The target was a ketosteroid isomerase-like protein from the Terrabacteria group. Its binding site combined a helical face, a stretch of strand and neighbouring loops, and the binder was a nanobody (VHH). All structures and outcomes here were predicted computationally, and none was tested by experiment.

Target sequence: MAATGPNLIEEFAKYFNSGDLDGLVSLYEGGAAFIPEPGTVLTDAAGLRAALQAFLDTKGTASIVSTTETVNGDLALTHSHWRIDIPGGGVLEHTSAEVTRRQADGTWRYVIDNPFGGAVLG

Starting nanobody: QVQLVESGGGLVQAGGSLRLSCAASGFTLSDHSVAWFRRAPGKEREFVAAIDWLGILTYYADSVKGRFTISRDHAKNTVSLQMNSLRPEDTAVYYCAAADNWFRALIPGGKKKYWGQGTRVTVSA

Backbone model:
Amino acid sequence: MAATGPNLIEEFAKYFNSGDLDGLVSLYEGGAAFIPEPGTVLTDAAGLRAALQAFLDTKGTASIVSTTETVNGDLALTHSHWRIDIPGGGVLEHTSAEVTRRQADGTWRYVIDNPFGGAVLG
Amino acid sequence: QVQLVESGGGLVQAGGSLRLSCAASGFTLSDHSVAWFRRAPGKEREFVAAIDWLGILTYYADSVKGRFTISRDHAKNTVSLQMNSLRPEDTAVYYCAAADNWFRALIPGGKKKYWGQGTRVTVSA
């Protein structure tokens, strides 16, 4: 289901928690930048899919603690405080930075997605 | 020869500290995320801590959080594990492993590119 608002993180969590890779990929524009870890930027479809599969391979359960958004026309900047509870492990927890864009049909998609982008780099 | 080499293991009393080091030979460790694992006698290998290739992200097993610190020194091409407040249950062989990305390093079943041979840590009561 395509997202109807500029903050996609709840749809992301839904697809993540159901193991739905195609659903996750559907949230992104073609050519969207994905930052799976600091210092790495992926802009190709195969790279995005592989990186999202690596997130799914944690077998974790995602939850969203809080979000903020700033909308300017057809672009939005969002930050999400997310958690992934990993079976047999601990909790992976961080703050993201995302840019989304309104599509011609009124839905929104990721243009830039950095799951770790809310942290100040030291 | 390409390899990871752990050092710093030994015998220590409960409550004491040890610092393990993981050094790469024949390749650049700064291009890799690194994780520490341990295996106690009669038990399966378990995850201890991980650090990403830039040293910005760290992740710890709940059993060591607050007592162990993972760090890396890009100039020395090493990753270290500072182990404080050691307990007898920390007794194990400790292994470092390098992976091509953060998630492969921290996931126990994730593909590792290189493994060390291990260093023994014994914590006496």

Residues were numbered sequentially along each chain, not by an antibody scheme. Each mutant was made from, and compared with, the best design so far, called the template.

## Mutant 1: Trp53→Arg

Trp53→Arg in CDR2 raised predicted affinity. The tryptophan had rested against target Glu37 and Gly39 and hydrogen-bonded to the backbone of Pro38. Arginine instead formed a salt bridge with target Glu37 and a hydrogen bond to Thr40, suggesting that a positive charge suited this acidic loop better than an aromatic ring. This mutant became the template.

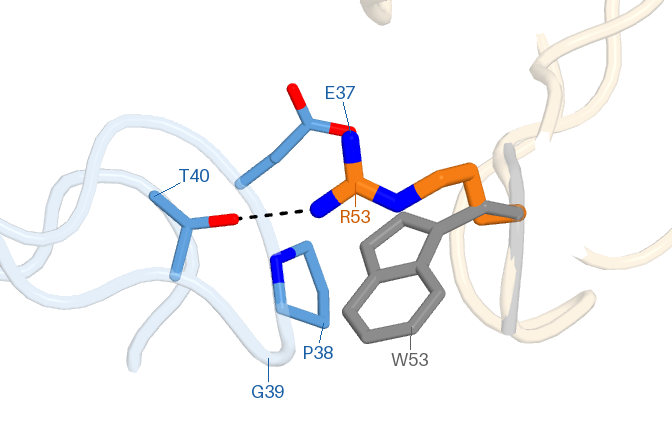
Trp53→Arg, with the old side chain in gray, the new one in orange, and target Glu37, Pro38, Gly39 and Thr40 in blue. Dashes in these pictures mark polar contacts in a single prediction; the text goes by what most predictions agree on, which may be fewer bonds.

## Mutant 2: Asp52→Glu

Predicted affinity was lower with Asp52→Glu in CDR2. Aspartate had only grazed target Pro38. Glutamate packed against it, and binder Phe103 gained contact with target Phe116, but the longer side chain put its negative charge near target Glu37. Repulsion probably outweighed the added packing, and Asp52 was kept.

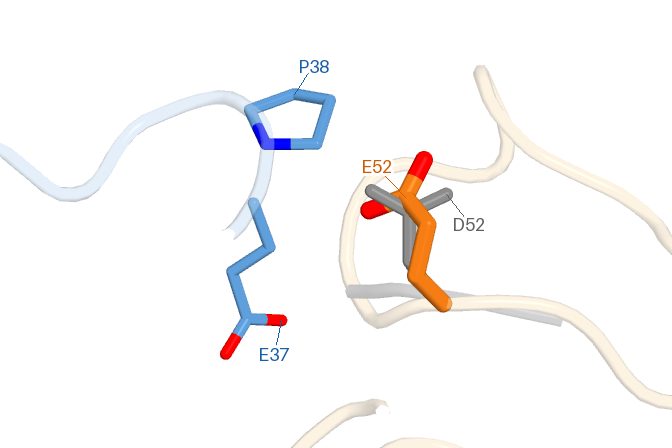
Asp52→Glu beside target Glu37 and Pro38.

## Mutant 3: Leu57→Val

The CDR2 substitution Leu57→Val lowered predicted affinity and was set aside. Valine retained leucine's contacts with target Pro38 and Phe116 and added His94, while binder Asp52 settled against target Pro38. These contacts did not explain the decline, though a shorter, β-branched side chain may have fitted less snugly.

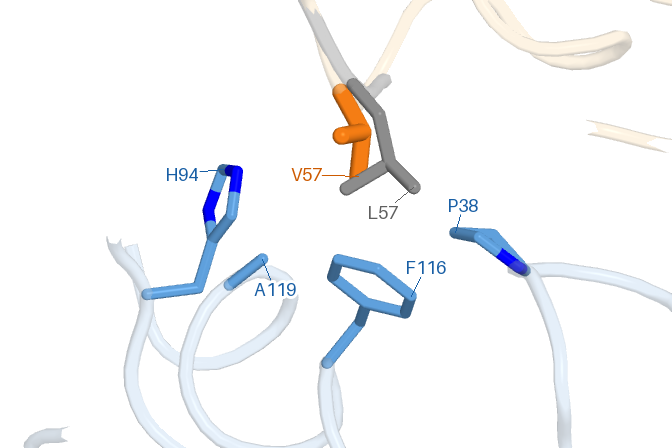
Leu57→Val among target Pro38, His94, Phe116 and Ala119.

## Mutant 4: Tyr59→Leu

With Tyr59→Leu in CDR2, predicted affinity was about the same. Tyrosine had lain along target Ile86, Gly90, Val91 and Leu92, with a hydrogen bond to the Gly90 backbone. Leucine kept only the packing against Gly90 and Leu92, which suggested that nonpolar cover there supplied much of this position's value. The template retained tyrosine.

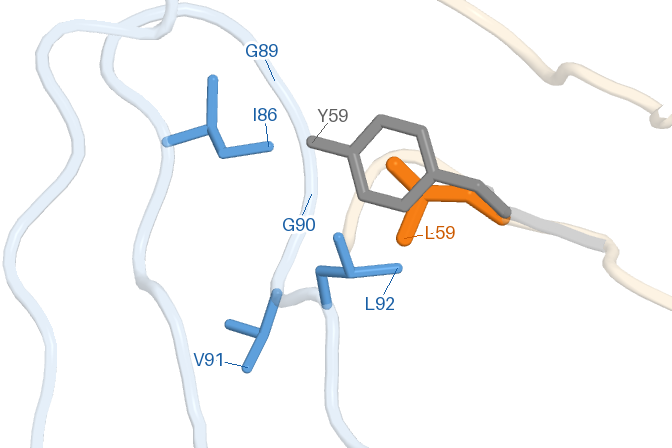
Tyr59→Leu with target Ile86, Gly89, Gly90, Val91 and Leu92.

## Mutant 5: Leu54→Pro

Leu54→Pro in CDR2 gave lower predicted affinity, so leucine stayed. Both side chains touched target Pro38, and the differences lay elsewhere. Binder Tyr59 gained a hydrogen bond to the backbone of target Gly89, while binder Trp102 lost its backbone hydrogen bond to target Glu37. Proline restricts backbone geometry and may have shifted how the nanobody sat.

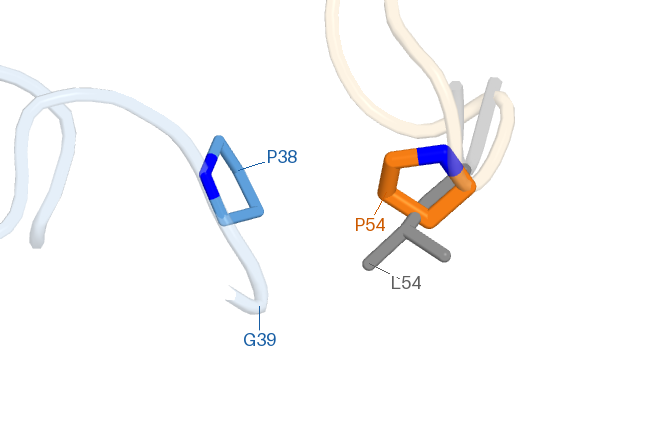
Leu54→Pro next to target Pro38 and Gly39.

## Mutant 6: Ile56→Thr

Predicted affinity fell with Ile56→Thr in CDR2. Isoleucine had pressed against target Pro38, whereas threonine met target Leu121, and binder Phe103 lost contact with target Ala54. The smaller, more polar side chain was probably a poorer partner for the proline ring. The template was unchanged.

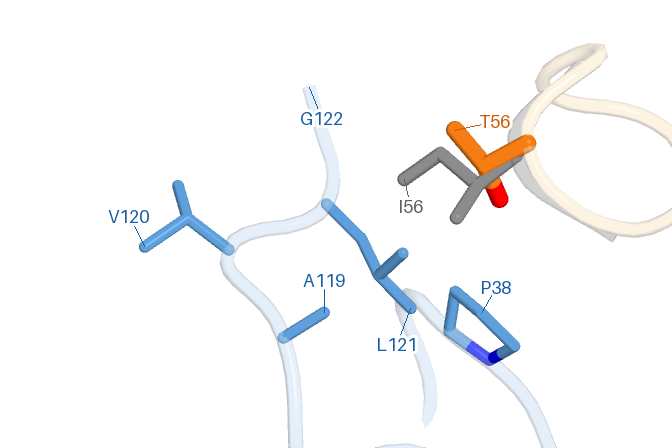
Ile56→Thr with target Pro38 and the stretch from Ala119 to Gly122.

## Mutant 7: Ser33→Arg

Ser33→Arg in CDR1 left predicted affinity essentially level and was not carried forward. Serine had scarcely reached target Glu37. Arginine formed a salt bridge with it, but binder Arg53 lost its own bridge and hydrogen-bonded to the backbone of target Gly39. One arginine seemed simply to have replaced the other. Binder Arg104 also gained packing against target Ala54 and a salt bridge with Asp57, without net benefit.

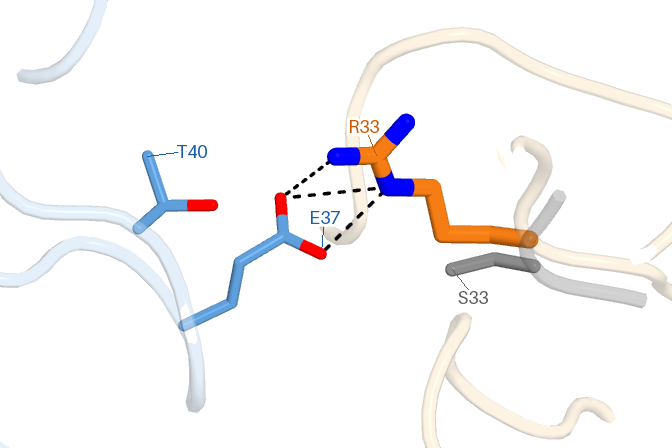
Ser33→Arg near target Glu37 and Thr40.

## Mutant 8: Leu57→Phe

Predicted affinity was far lower for Leu57→Phe. Leucine had fitted against target Pro38 and Phe116, but the mutant could not be placed reliably on the target, leaving no new contacts to interpret. The ring may have been too bulky for the space. Leucine was retained.

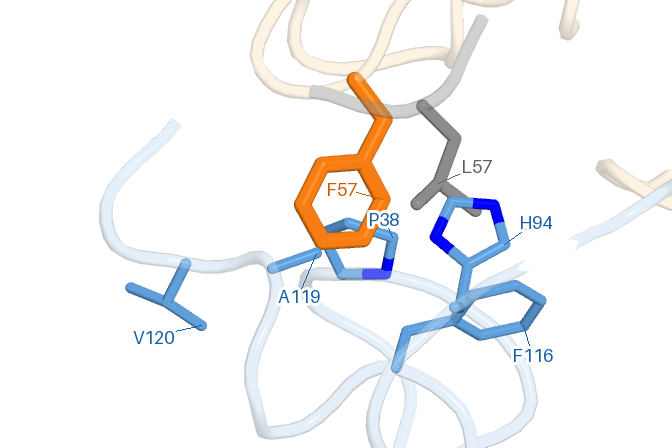
Leu57→Phe with target Pro38, His94, Phe116, Ala119 and Val120.

## Mutant 9: Ser33→Asn

Ser33→Asn made predicted affinity much higher and was carried into the template. Like serine, asparagine only brushed target Glu37 in this model, so its own contacts did not explain the gain. Elsewhere, binder Asp62 formed a backbone-to-backbone hydrogen bond with target Gly89, and binder Phe103 and Arg104 gained packing against target Phe116 and Ala54, respectively. The substitution may have acted indirectly, by helping the whole binding face settle.

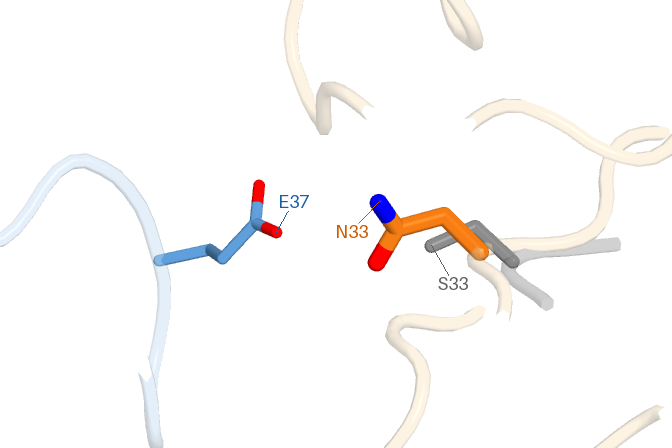
Ser33→Asn beside target Glu37.

## Mutant 10: Asp52→Val

Asp52→Val sharply lowered predicted affinity and was rejected. Aspartate lay against target Pro38 in the template, whereas the mutant yielded no trustworthy bound arrangement. Since glutamate had also been unfavorable, the position appeared to need a short polar side chain, perhaps to support the shape of CDR2.

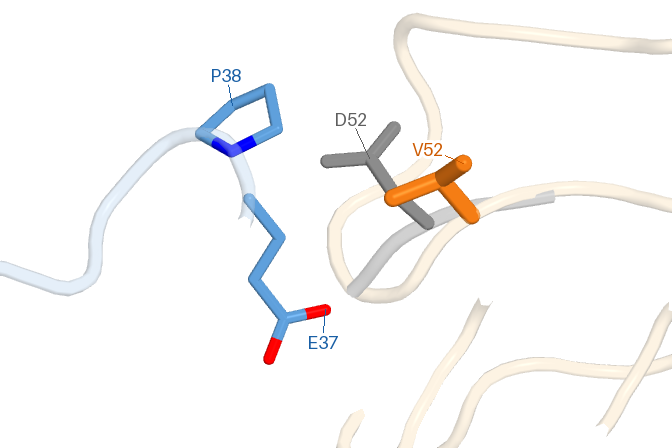
Asp52→Val with target Glu37 and Pro38.

## Mutant 11: Arg104→Tyr

Predicted affinity was higher with Arg104→Tyr in CDR3. Arginine had packed against Ala54 and Asp57 on the target helix and formed a salt bridge with Asp57. Tyrosine preserved the packing and replaced the bridge with a hydrogen bond. Its rigid ring may have covered the helix at less cost in flexibility, and exposed salt bridges often contribute little because water competes for the charges. This mutant became the template.

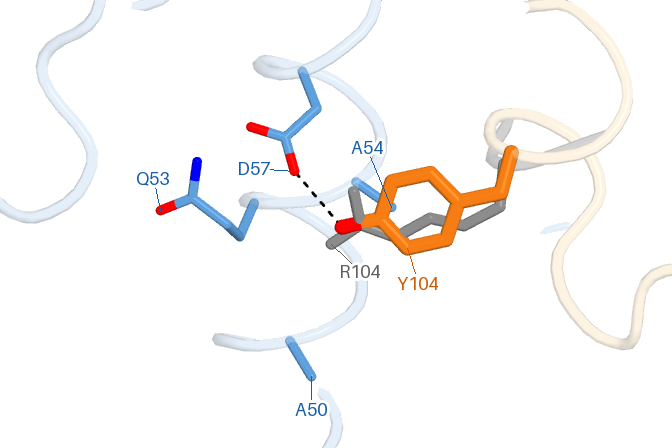
Arg104→Tyr alongside target Ala50, Gln53, Ala54 and Asp57.

## Mutant 12: Tyr59→Lys

Tyr59→Lys brought a large drop in predicted affinity, and tyrosine stayed. The ring had covered target Ile86, Gly90, Val91 and Leu92, with a hydrogen bond to the Gly90 backbone. Lysine gave no dependable model of the complex. Because leucine had been tolerated in an earlier template, a charge on this nonpolar patch was a likelier cause than loss of the ring.

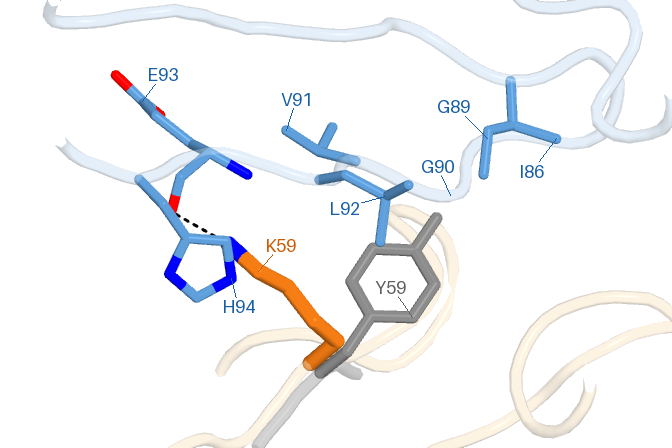
Tyr59→Lys with target Ile86 and the stretch from Gly89 to His94.

## Mutant 13: Asn33→Tyr

With Asn33→Tyr, predicted affinity was much lower. In the current template, asparagine hydrogen-bonded to target Glu37, and tyrosine did the same while adding packing. However, binder Leu54 lost contact with target Pro38, and binder Tyr59 lost both its packing against target Ile86 and its hydrogen bond to Gly90. The large ring probably displaced CDR2, and Asn33 was kept.

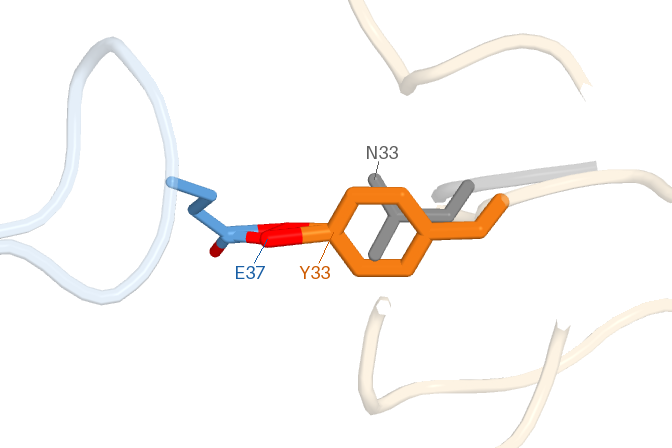
Asn33→Tyr next to target Glu37.

## Mutant 14: Trp102→Phe

The CDR3 substitution Trp102→Phe lowered predicted affinity and was not adopted. Phenylalanine maintained the backbone hydrogen bond and packing with target Glu37 but lacked tryptophan's contact with target Phe116. The larger indole seemed necessary to span both residues.

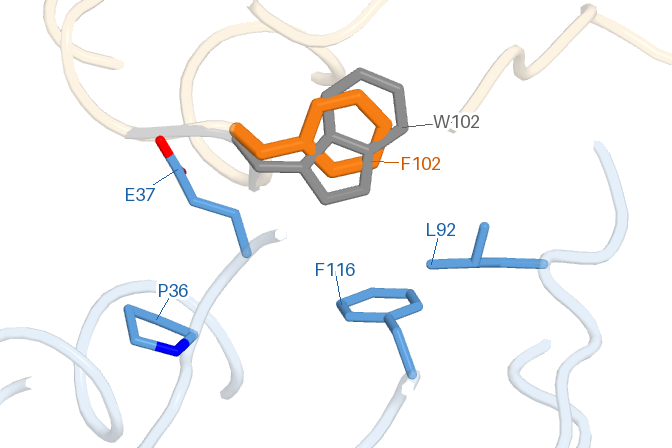
Trp102→Phe among target Pro36, Glu37, Leu92 and Phe116.

## Mutant 15: Leu57→Thr

Predicted affinity fell steeply with Leu57→Thr, leaving the template as it was. Threonine kept leucine's contact with target Phe116 but traded Pro38 for His94, and binder Phe103 lost contact with target Leu92. Threonine resembles valine in shape, so its hydroxyl may have added a polar penalty to a poor fit. Together with the phenylalanine result, this pointed to a nonpolar space closely matched to leucine.

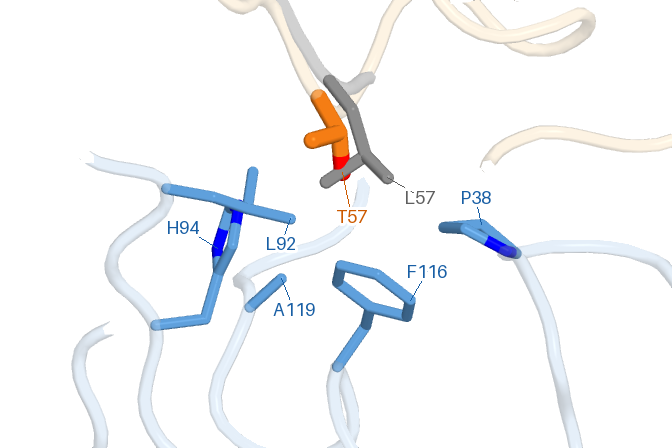
Leu57→Thr with target Pro38, Leu92, His94, Phe116 and Ala119.

## The final design

The best design was mutant 11, which carried Ser33→Asn, Trp53→Arg and Arg104→Tyr. Its predicted affinity was far higher than that of the starting nanobody, and its interface was modelled with confidence.

Final nanobody: QVQLVESGGGLVQAGGSLRLSCAASGFTLSDHNVAWFRRAPGKEREFVAAIDRLGILTYYADSVKGRFTISRDHAKNTVSLQMNSLRPEDTAVYYCAAADNWFYALIPGGKKKYWGQGTRVTVSA

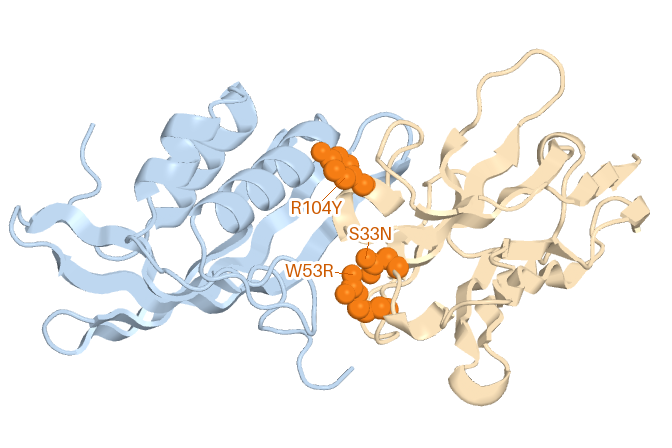
The whole final complex, with the target in pale blue, the binder in pale orange, and the side chains that differ from the start as orange spheres.

## What the predictions favored

Around target Glu37, the predictions favored arginine at binder position 53 for a salt bridge and asparagine at position 33 as a compact polar neighbour. Target Pro38 was best served by the aliphatic side chains of binder Leu54, Ile56 and Leu57, with the short Asp52 nearby. On the target strand around Gly90 and Leu92, binder position 59 called for an uncharged packing residue, either tyrosine or leucine, while framework Ala61 and Asp62 met target Gly89.

In CDR3, the models favored tryptophan at position 102 to span target Glu37 and Phe116, and tyrosine at position 104 against target Ala54 and Asp57. Binder Phe103 and Ile107 also covered the target helix, although neither was varied.

By these predictions, the binder changes to avoid were a bulky ring at position 33 or 57, a longer acid or a valine at 52, proline at 54, threonine at 56, small β-branched residues at 57, and lysine at 59. An additional arginine aimed at target Glu37 offered no predicted advantage.